The target is a DUF4258 domain-containing protein from Actinomycetota, and the sequence used may be just one domain of it. The binding site spans a helix, several strands and nearby loops, including the N-terminal stretch.

Target sequence: MESEPIILDSAHRHGVTDAAMLHALRYPVRHFVQDDAMTMFIGPDETGILVEVGVIEWHGVIAIAHAMRPARSKYLR

The binder is a nanobody, numbered sequentially along its chain.

Starting design: QVQLVESGGGLVQAGGSLRLSCAASGINFPLSSMAWYRQDPGKQRALVARISLSGSTDYDDSVKGRFTISRDNAKNTVHLQMNSLKPEDTAVYYCNARDLLTGESYWGQGTQVTVSS

Modelled complex:
Amino acid sequence: MESEPIILDSAHRHGVTDAAMLHALRYPVRHFVQDDAMTMFIGPDETGILVEVGVIEWHGVIAIAHAMRPARSKYLR
Amino acid sequence: QVQLVESGGGLVQAGGSLRLSCAASGINFPLSSMAWYRQDPGKQRALVARISLSGSTDYDDSVKGRFTISRDNAKNTVHLQMNSLKPEDTAVYYCNARDLLTGESYWGQGTQVTVSS
Repeated sequence: MESEPIILDSAHRHGVTDAAMLHALRYPVRHFVQDDAMTMFIGPDETGILVEVGVIEWHGVIAIAHAMRPARSKYLR
Repeated sequence: QVQLVESGGGLVQAGGSLRLSCAASGINFPLSSMAWYRQDPGKQRALVARISLSGSTDYDDSVKGRFTISRDNAKNTVHLQMNSLKPEDTAVYYCNARDLLTGESYWGQGTQVTVSS
């Protein structure tokens, strides 16, 4: 079992499941750096719906801090 | 098939500069932490510089102010700009990628840097 990132309470605010977040990170289709060292990833969940997942990194450890399903349309262009 | 291919090493006089490049394929590059390590004969590989997903950098004290790590996510490349080189910088330099989702670590073949007096 590979290690999983830490998933912060803020990532659950919009009801996205842990499995959806991890699937999107495994198969990202887009990414960009957001403010304050957060990197946004756009990728599909298990059913093919695009999700946005925001991650932060500190000293080789990542935490999922944000997730939204479906991904906001401004990130799909 | 994961590949990390280093280039840019060679022989240079003290005070000179080199730019190392590492081209990565077969990895989740945007979710990978990238680093350069060096290896001296008979020793373990030692961290020289690391760059995070967002571009934050960390350097060994011996190279701060002289070396700069950078990454290009569009080209899946990482670079090490080595300025003010000293004979003690002579080593084999390795590109390292660590996929932060899986924890898997990958290494290049190494490139020799030789700094003459």

All structures and outcomes here are computed predictions, with no affinity measurements behind them.

The first round mutates the starting design from S to W at position 54 in CDR2 and L to S at position 101 in CDR3. S54 only grazes the target's V33, A37 and T39, while L101 rests against its P5, L25 and R26. The pair is predicted to be severely damaging, and no reliable pose emerges. Added bulk or lost hydrophobic packing could each be responsible.

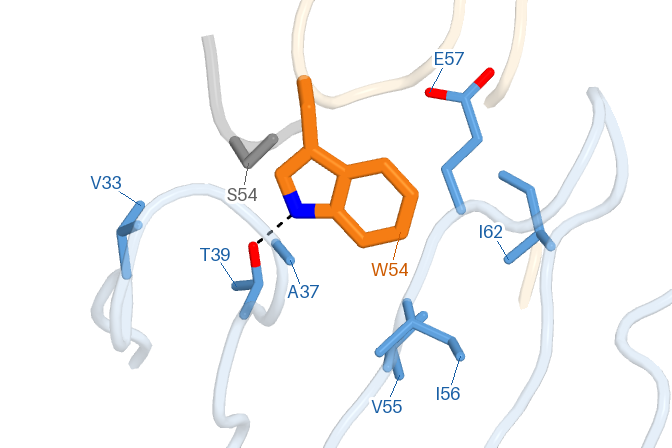
S to W at position 54 near target V33, A37 and T39, with the old side chain gray, the new one orange and target residues blue. Here and below, any dashes link polar atoms that lie close in one sampled model; the text counts only contacts that most of the models share.

Next come N to D at position 28 in CDR1 and S to Q at position 54. N28 hydrogen-bonds to the backbone of target L25, and S54 makes only glancing contact. This variant is predicted to bind more weakly and has no dependable pose. Aspartate lacks asparagine's side-chain donor and glutamine needs more room than serine, but their effects cannot be separated.

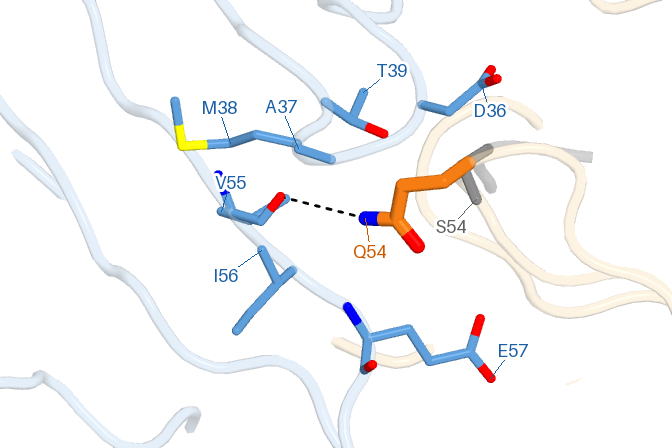
S to Q at position 54, near target A37, T39 and V55.

The third round tries L to I at position 53, a CDR2 residue whose backbone hydrogen-bonds to target E57. The mutation is predicted to be advantageous, and this design becomes the current lead. I53 keeps the bond and also packs against E57, while binder S33 gains a hydrogen bond to E57 and binder L31 reaches target I62. Branching closer to the backbone may seat the loop better against the strands.

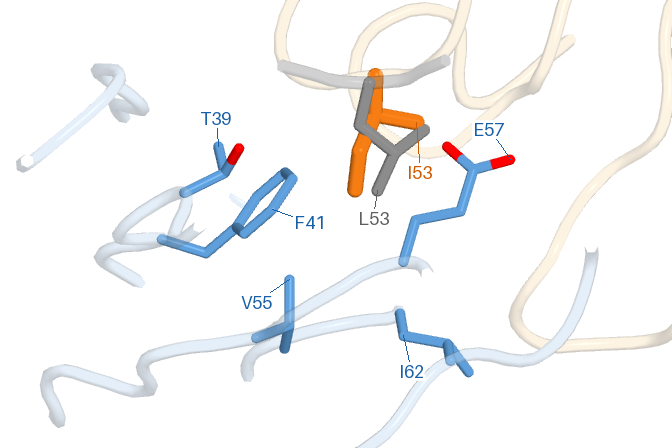
L to I at position 53, among target F41, V55, E57 and I62.

S to I at position 54 replaces a serine that now lies against target A37. Weaker binding is predicted. Isoleucine still meets A37, but the bond from binder S33 to target E57 disappears. All three larger residues tried here appear in poorer designs, which suggests limited room, though only this one is tested alone.

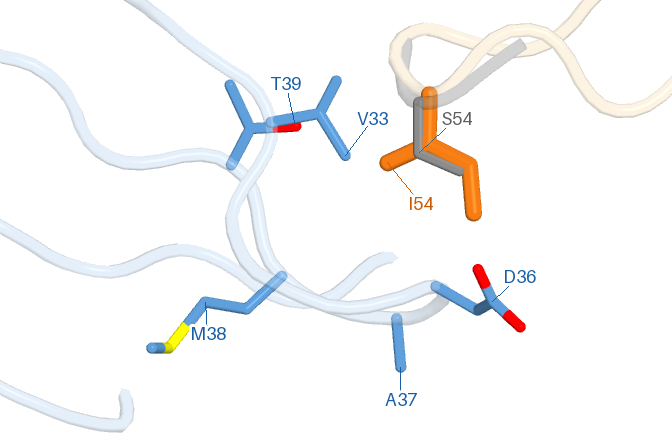
S to I at position 54, beside target V33, A37 and T39.

L to I at position 101 alters the side chain lying on target P5, L25 and R26. The change is predicted to be highly damaging, with no convincing pose. Since the two residues are isomers, this patch probably needs leucine's shape as well as its hydrophobicity.

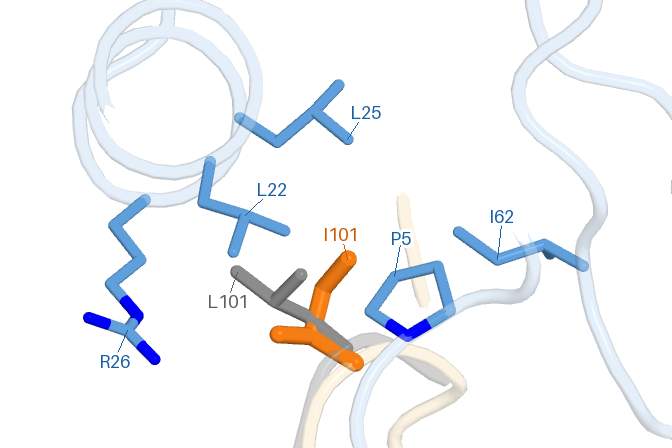
L to I at position 101, facing target P5, L22, L25 and R26.

The following round combines L to E at position 31 with I to V at position 53. Binder L31 contacts target L25, F41 and I62, and I53 holds target E57 by backbone bond and packing. Predicted binding is far weaker, and the pose is uncertain. A carboxylate on a hydrophobic patch is a plausible cause, although the shorter valine may contribute.

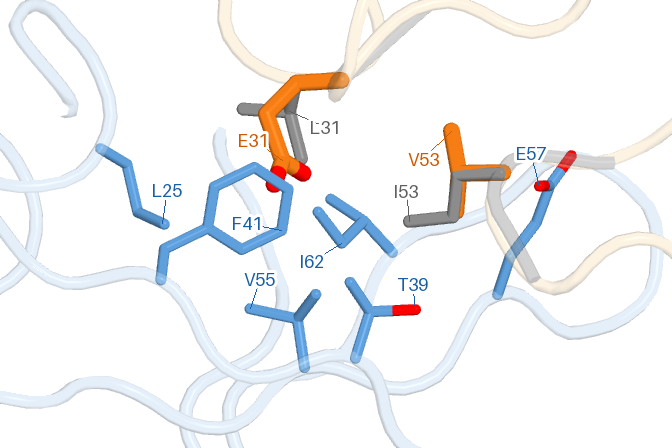
L to E at position 31 and I to V at position 53, laid onto the earlier design's pose near target L25, F41, E57 and I62.

G to D at position 103 affects a CDR3 residue that just brushes target S3. It is predicted to be tolerated, and the current lead stays. The aspartate sits near the like charge of target E2, and binder L31 and S33 lose their contacts with target I62 and E57, respectively. The target's N-terminus may be mobile enough to soften the repulsion.

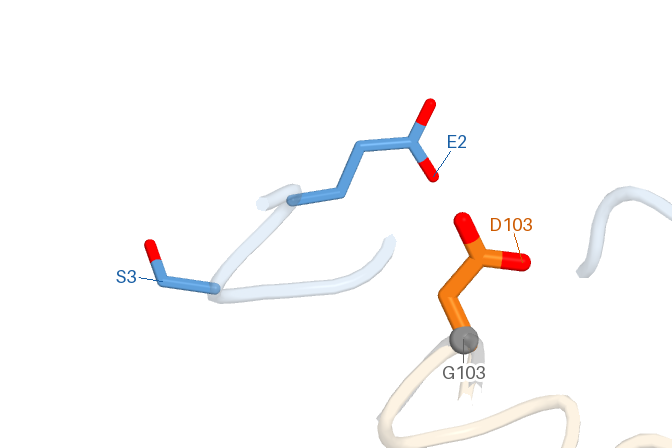
G to D at position 103, near target E2 and S3.

N to S at position 28 comes with R to L at position 98. N28 bonds to the backbone of target L25 and leans on target P28, while R98 in CDR3 bonds to the backbone of target G60. Together they are predicted to be tolerated, with no gain to carry forward. S28 hardly reaches target P28, L98 packs against G60, and binder L31 leaves target I62. Neither hydrogen bond seems essential, though the mutations could offset each other.

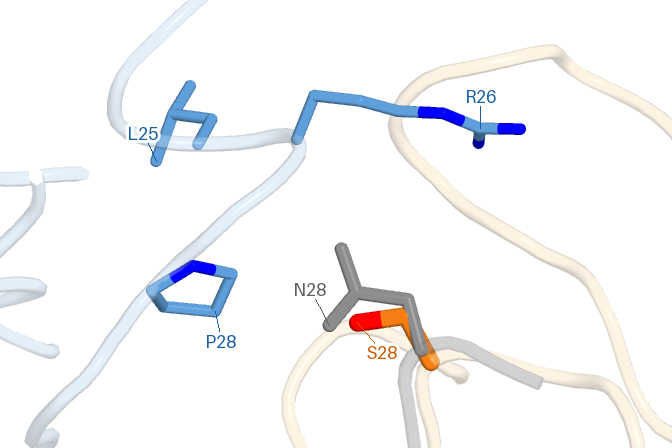
N to S at position 28, near target L25, R26 and P28.

L to S at position 100 changes a CDR3 side chain spanning target E57, G60 and I62. The variant is predicted to bind more weakly. Serine retains only I62, and binder S52 replaces S33 as a hydrogen-bond partner of E57. The smaller covered surface probably explains the decline.

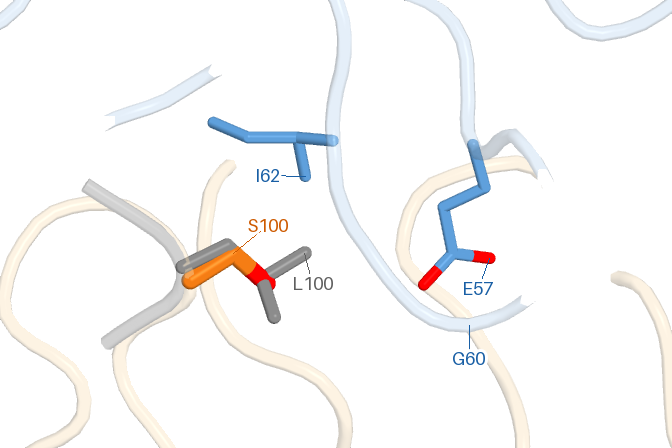
L to S at position 100, beside target E57, G60 and I62.

P to T at position 30 replaces a CDR1 proline nestled against target H31 and F41. This is predicted to be damaging. Threonine keeps H31 but loses F41, so proline's compact ring may fit this aromatic pair better while also stiffening the loop.

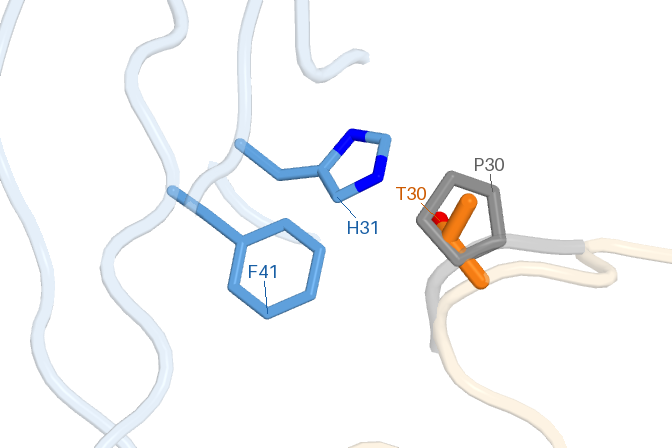
P to T at position 30, beside target H31 and F41.

S to N at position 33 changes the CDR1 residue hydrogen-bonded to target E57. Predicted binding is essentially unchanged, so serine stays. Asparagine makes the same bond. Binder I53 gains target F41 but loses its backbone bond to E57, and binder L31 loses target I62. Either neutral donor appears to serve.

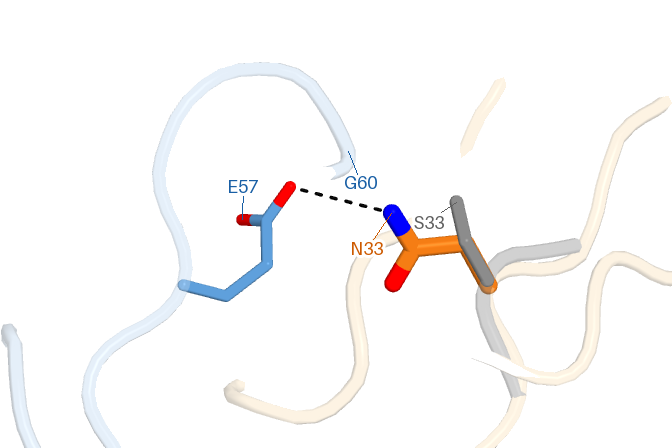
S to N at position 33, near target E57 and G60.

Another round pairs P to R at position 30 with L to I at position 101, altering the residues that meet target H31 and F41 and target P5, L25 and R26, respectively. The combination is predicted to be severely damaging and yields no trustworthy pose. I101 fares similarly alone, so little can be learned about the arginine.

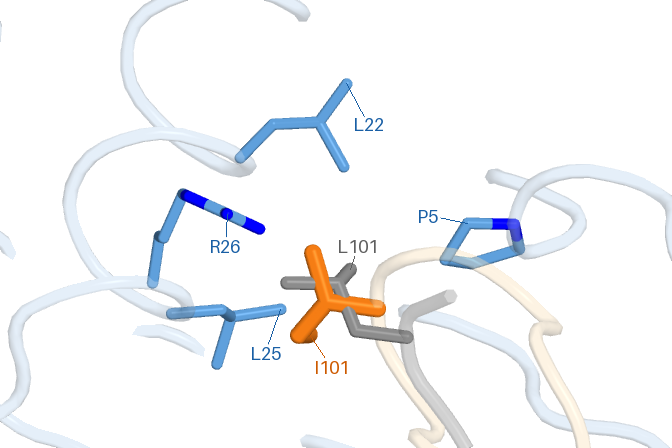
L to I at position 101, near target P5, L22, L25 and R26.

N to I at position 28 replaces the amide that bonds to target L25 and touches target P28. The design is predicted to bind more tightly and becomes the current lead. Isoleucine packs on target R26 and P28, suggesting that nonpolar contact is worth more here than the hydrogen bond. Elsewhere, binder R98 bonds to target S3, binder E104 approaches the like-charged target E2, and binder L31 loses target I62.

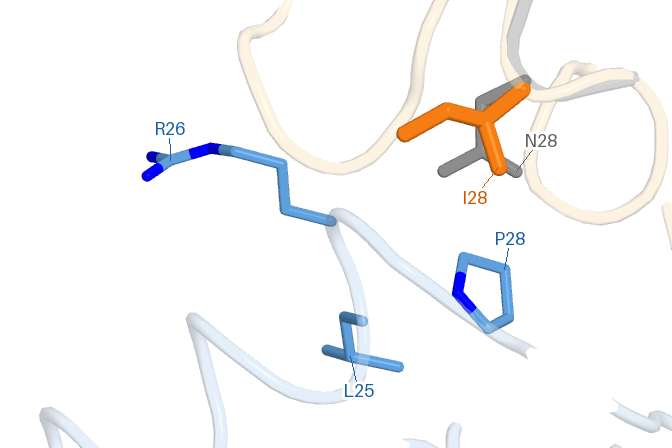
N to I at position 28, beside target L25, R26 and P28.

S to E at position 33 again changes the hydrogen-bond partner of target E57. The mutation is predicted to be damaging. Two carboxylates now lie close together, and repulsion likely replaces the bond. Binder T102 gains a backbone bond to target S3 as R98 loses its own, and binder E104 moves away from target E2.

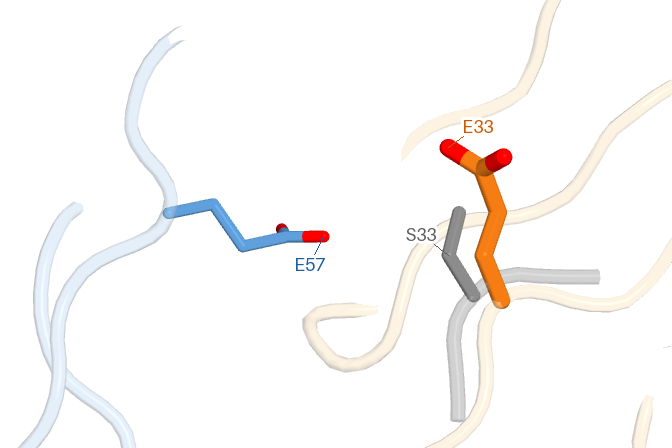
S to E at position 33, next to target E57.

I to P at position 28 exchanges the side chain resting on target R26 and P28. The prediction is weaker binding. The new proline makes no consistent contact, probably because it lacks isoleucine's reach and constrains the backbone.

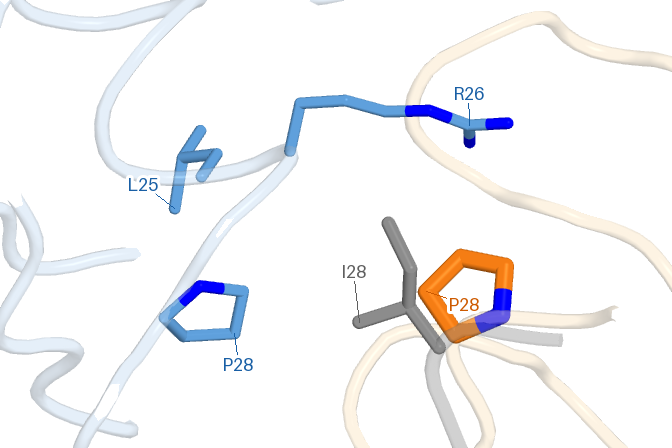
I to P at position 28, near target L25, R26 and P28.

S to K at position 52 in CDR2 is paired with E to T at position 104 in CDR3. S52 scarcely touches target E57, and E104 lies near the negative charge of target E2. The pair is predicted to be advantageous, and both mutations enter the current lead. K52 packs against E57, T104 only skims E2, and binder T102 forms a backbone-to-backbone bond with target S3. Binder S54 loses target V33, and R98 loses S3. A positive charge near E57 and relief of repulsion near E2 could both help, but neither is isolated.

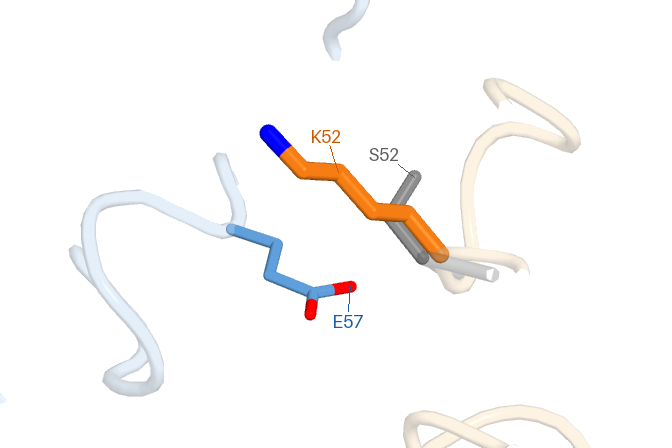
S to K at position 52, next to target E57.

P to F at position 30 again replaces the ring lying on target H31 and F41. The variant is predicted to bind far more weakly. Phenylalanine keeps both contacts and adds target P28, but binder I28 comes off target R26 and P28, and binder I53 stops packing on target E57. The large ring seems to pry other contacts apart.

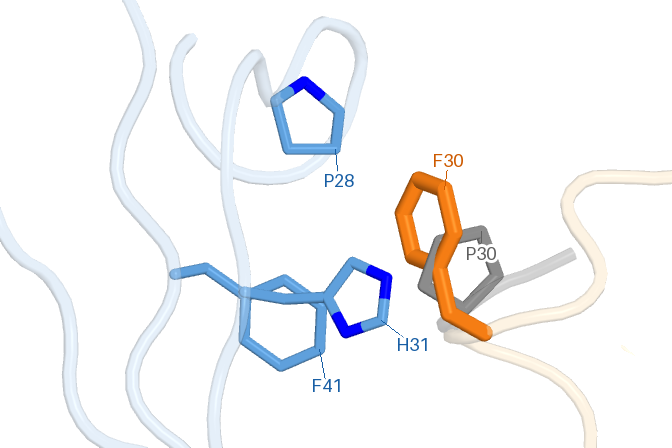
P to F at position 30, among target P28, H31 and F41.

T to R at position 104 changes a residue in only faint contact with target E2. It is predicted to be tolerated without benefit, so threonine stays. Arginine packs on E2 and forms a salt bridge, but such a pair on a presumably exposed, mobile terminus may add little.

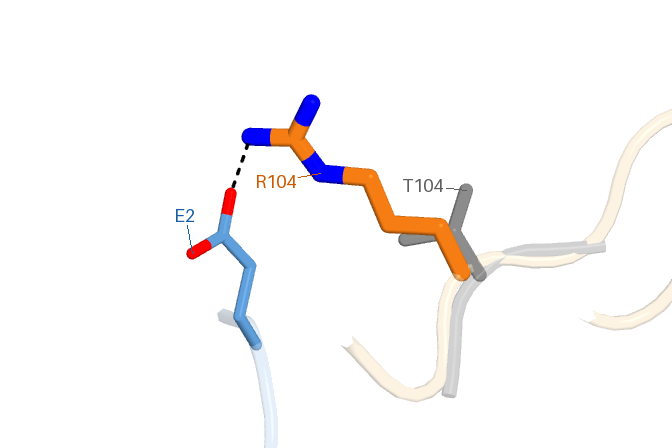
T to R at position 104, next to target E2.

K to E at position 52 reverses the charge of the side chain lying against target E57. This is predicted to be strongly damaging. Glutamate still packs there, now with like charges adjacent, and binder S33 and T102 lose their bonds to target E57 and S3. Repulsion is the likely cause, though this does not establish how much lysine gains over serine.

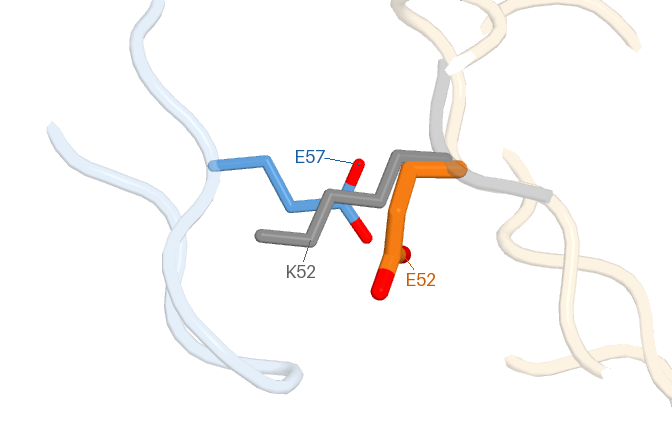
K to E at position 52, next to target E57.

The best design overall carries N to I at position 28, S to K at position 52, L to I at position 53 and E to T at position 104. It is predicted to bind far more tightly than the starting design, with moderate confidence in the modelled interface, which also includes a hydrogen bond from framework residue N73 to target H31.

Final design: QVQLVESGGGLVQAGGSLRLSCAASGIIFPLSSMAWYRQDPGKQRALVARIKISGSTDYDDSVKGRFTISRDNAKNTVHLQMNSLKPEDTAVYYCNARDLLTGTSYWGQGTQVTVSS

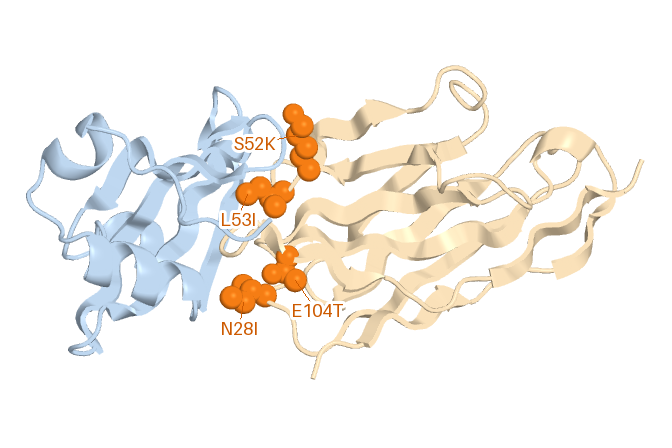
The whole final complex, with the target pale blue, the binder pale orange and the side chains that differ from the start as orange spheres.

Against this target, the predictions favor nonpolar side chains of specific shape. They favor leucine at binder position 101 against target P5, L25 and R26, leucine at 100 across target E57, G60 and I62, proline at 30 against target H31 and F41, and isoleucine at 28 against target R26 and P28. Leucine at 31 covers target L25, F41 and I62, though it is never mutated alone.

Target E57 is the polar center of the site. Around it, the predictions favor a neutral donor at binder position 33, isoleucine at 53 and probably lysine at 52. They disfavor acidic residues at 33 or 52, bulk at 30 or 54, a small polar residue at 100, and even isoleucine at 101. Charge near target E2 appears to matter much less, leaving binder positions 103 and 104 comparatively permissive.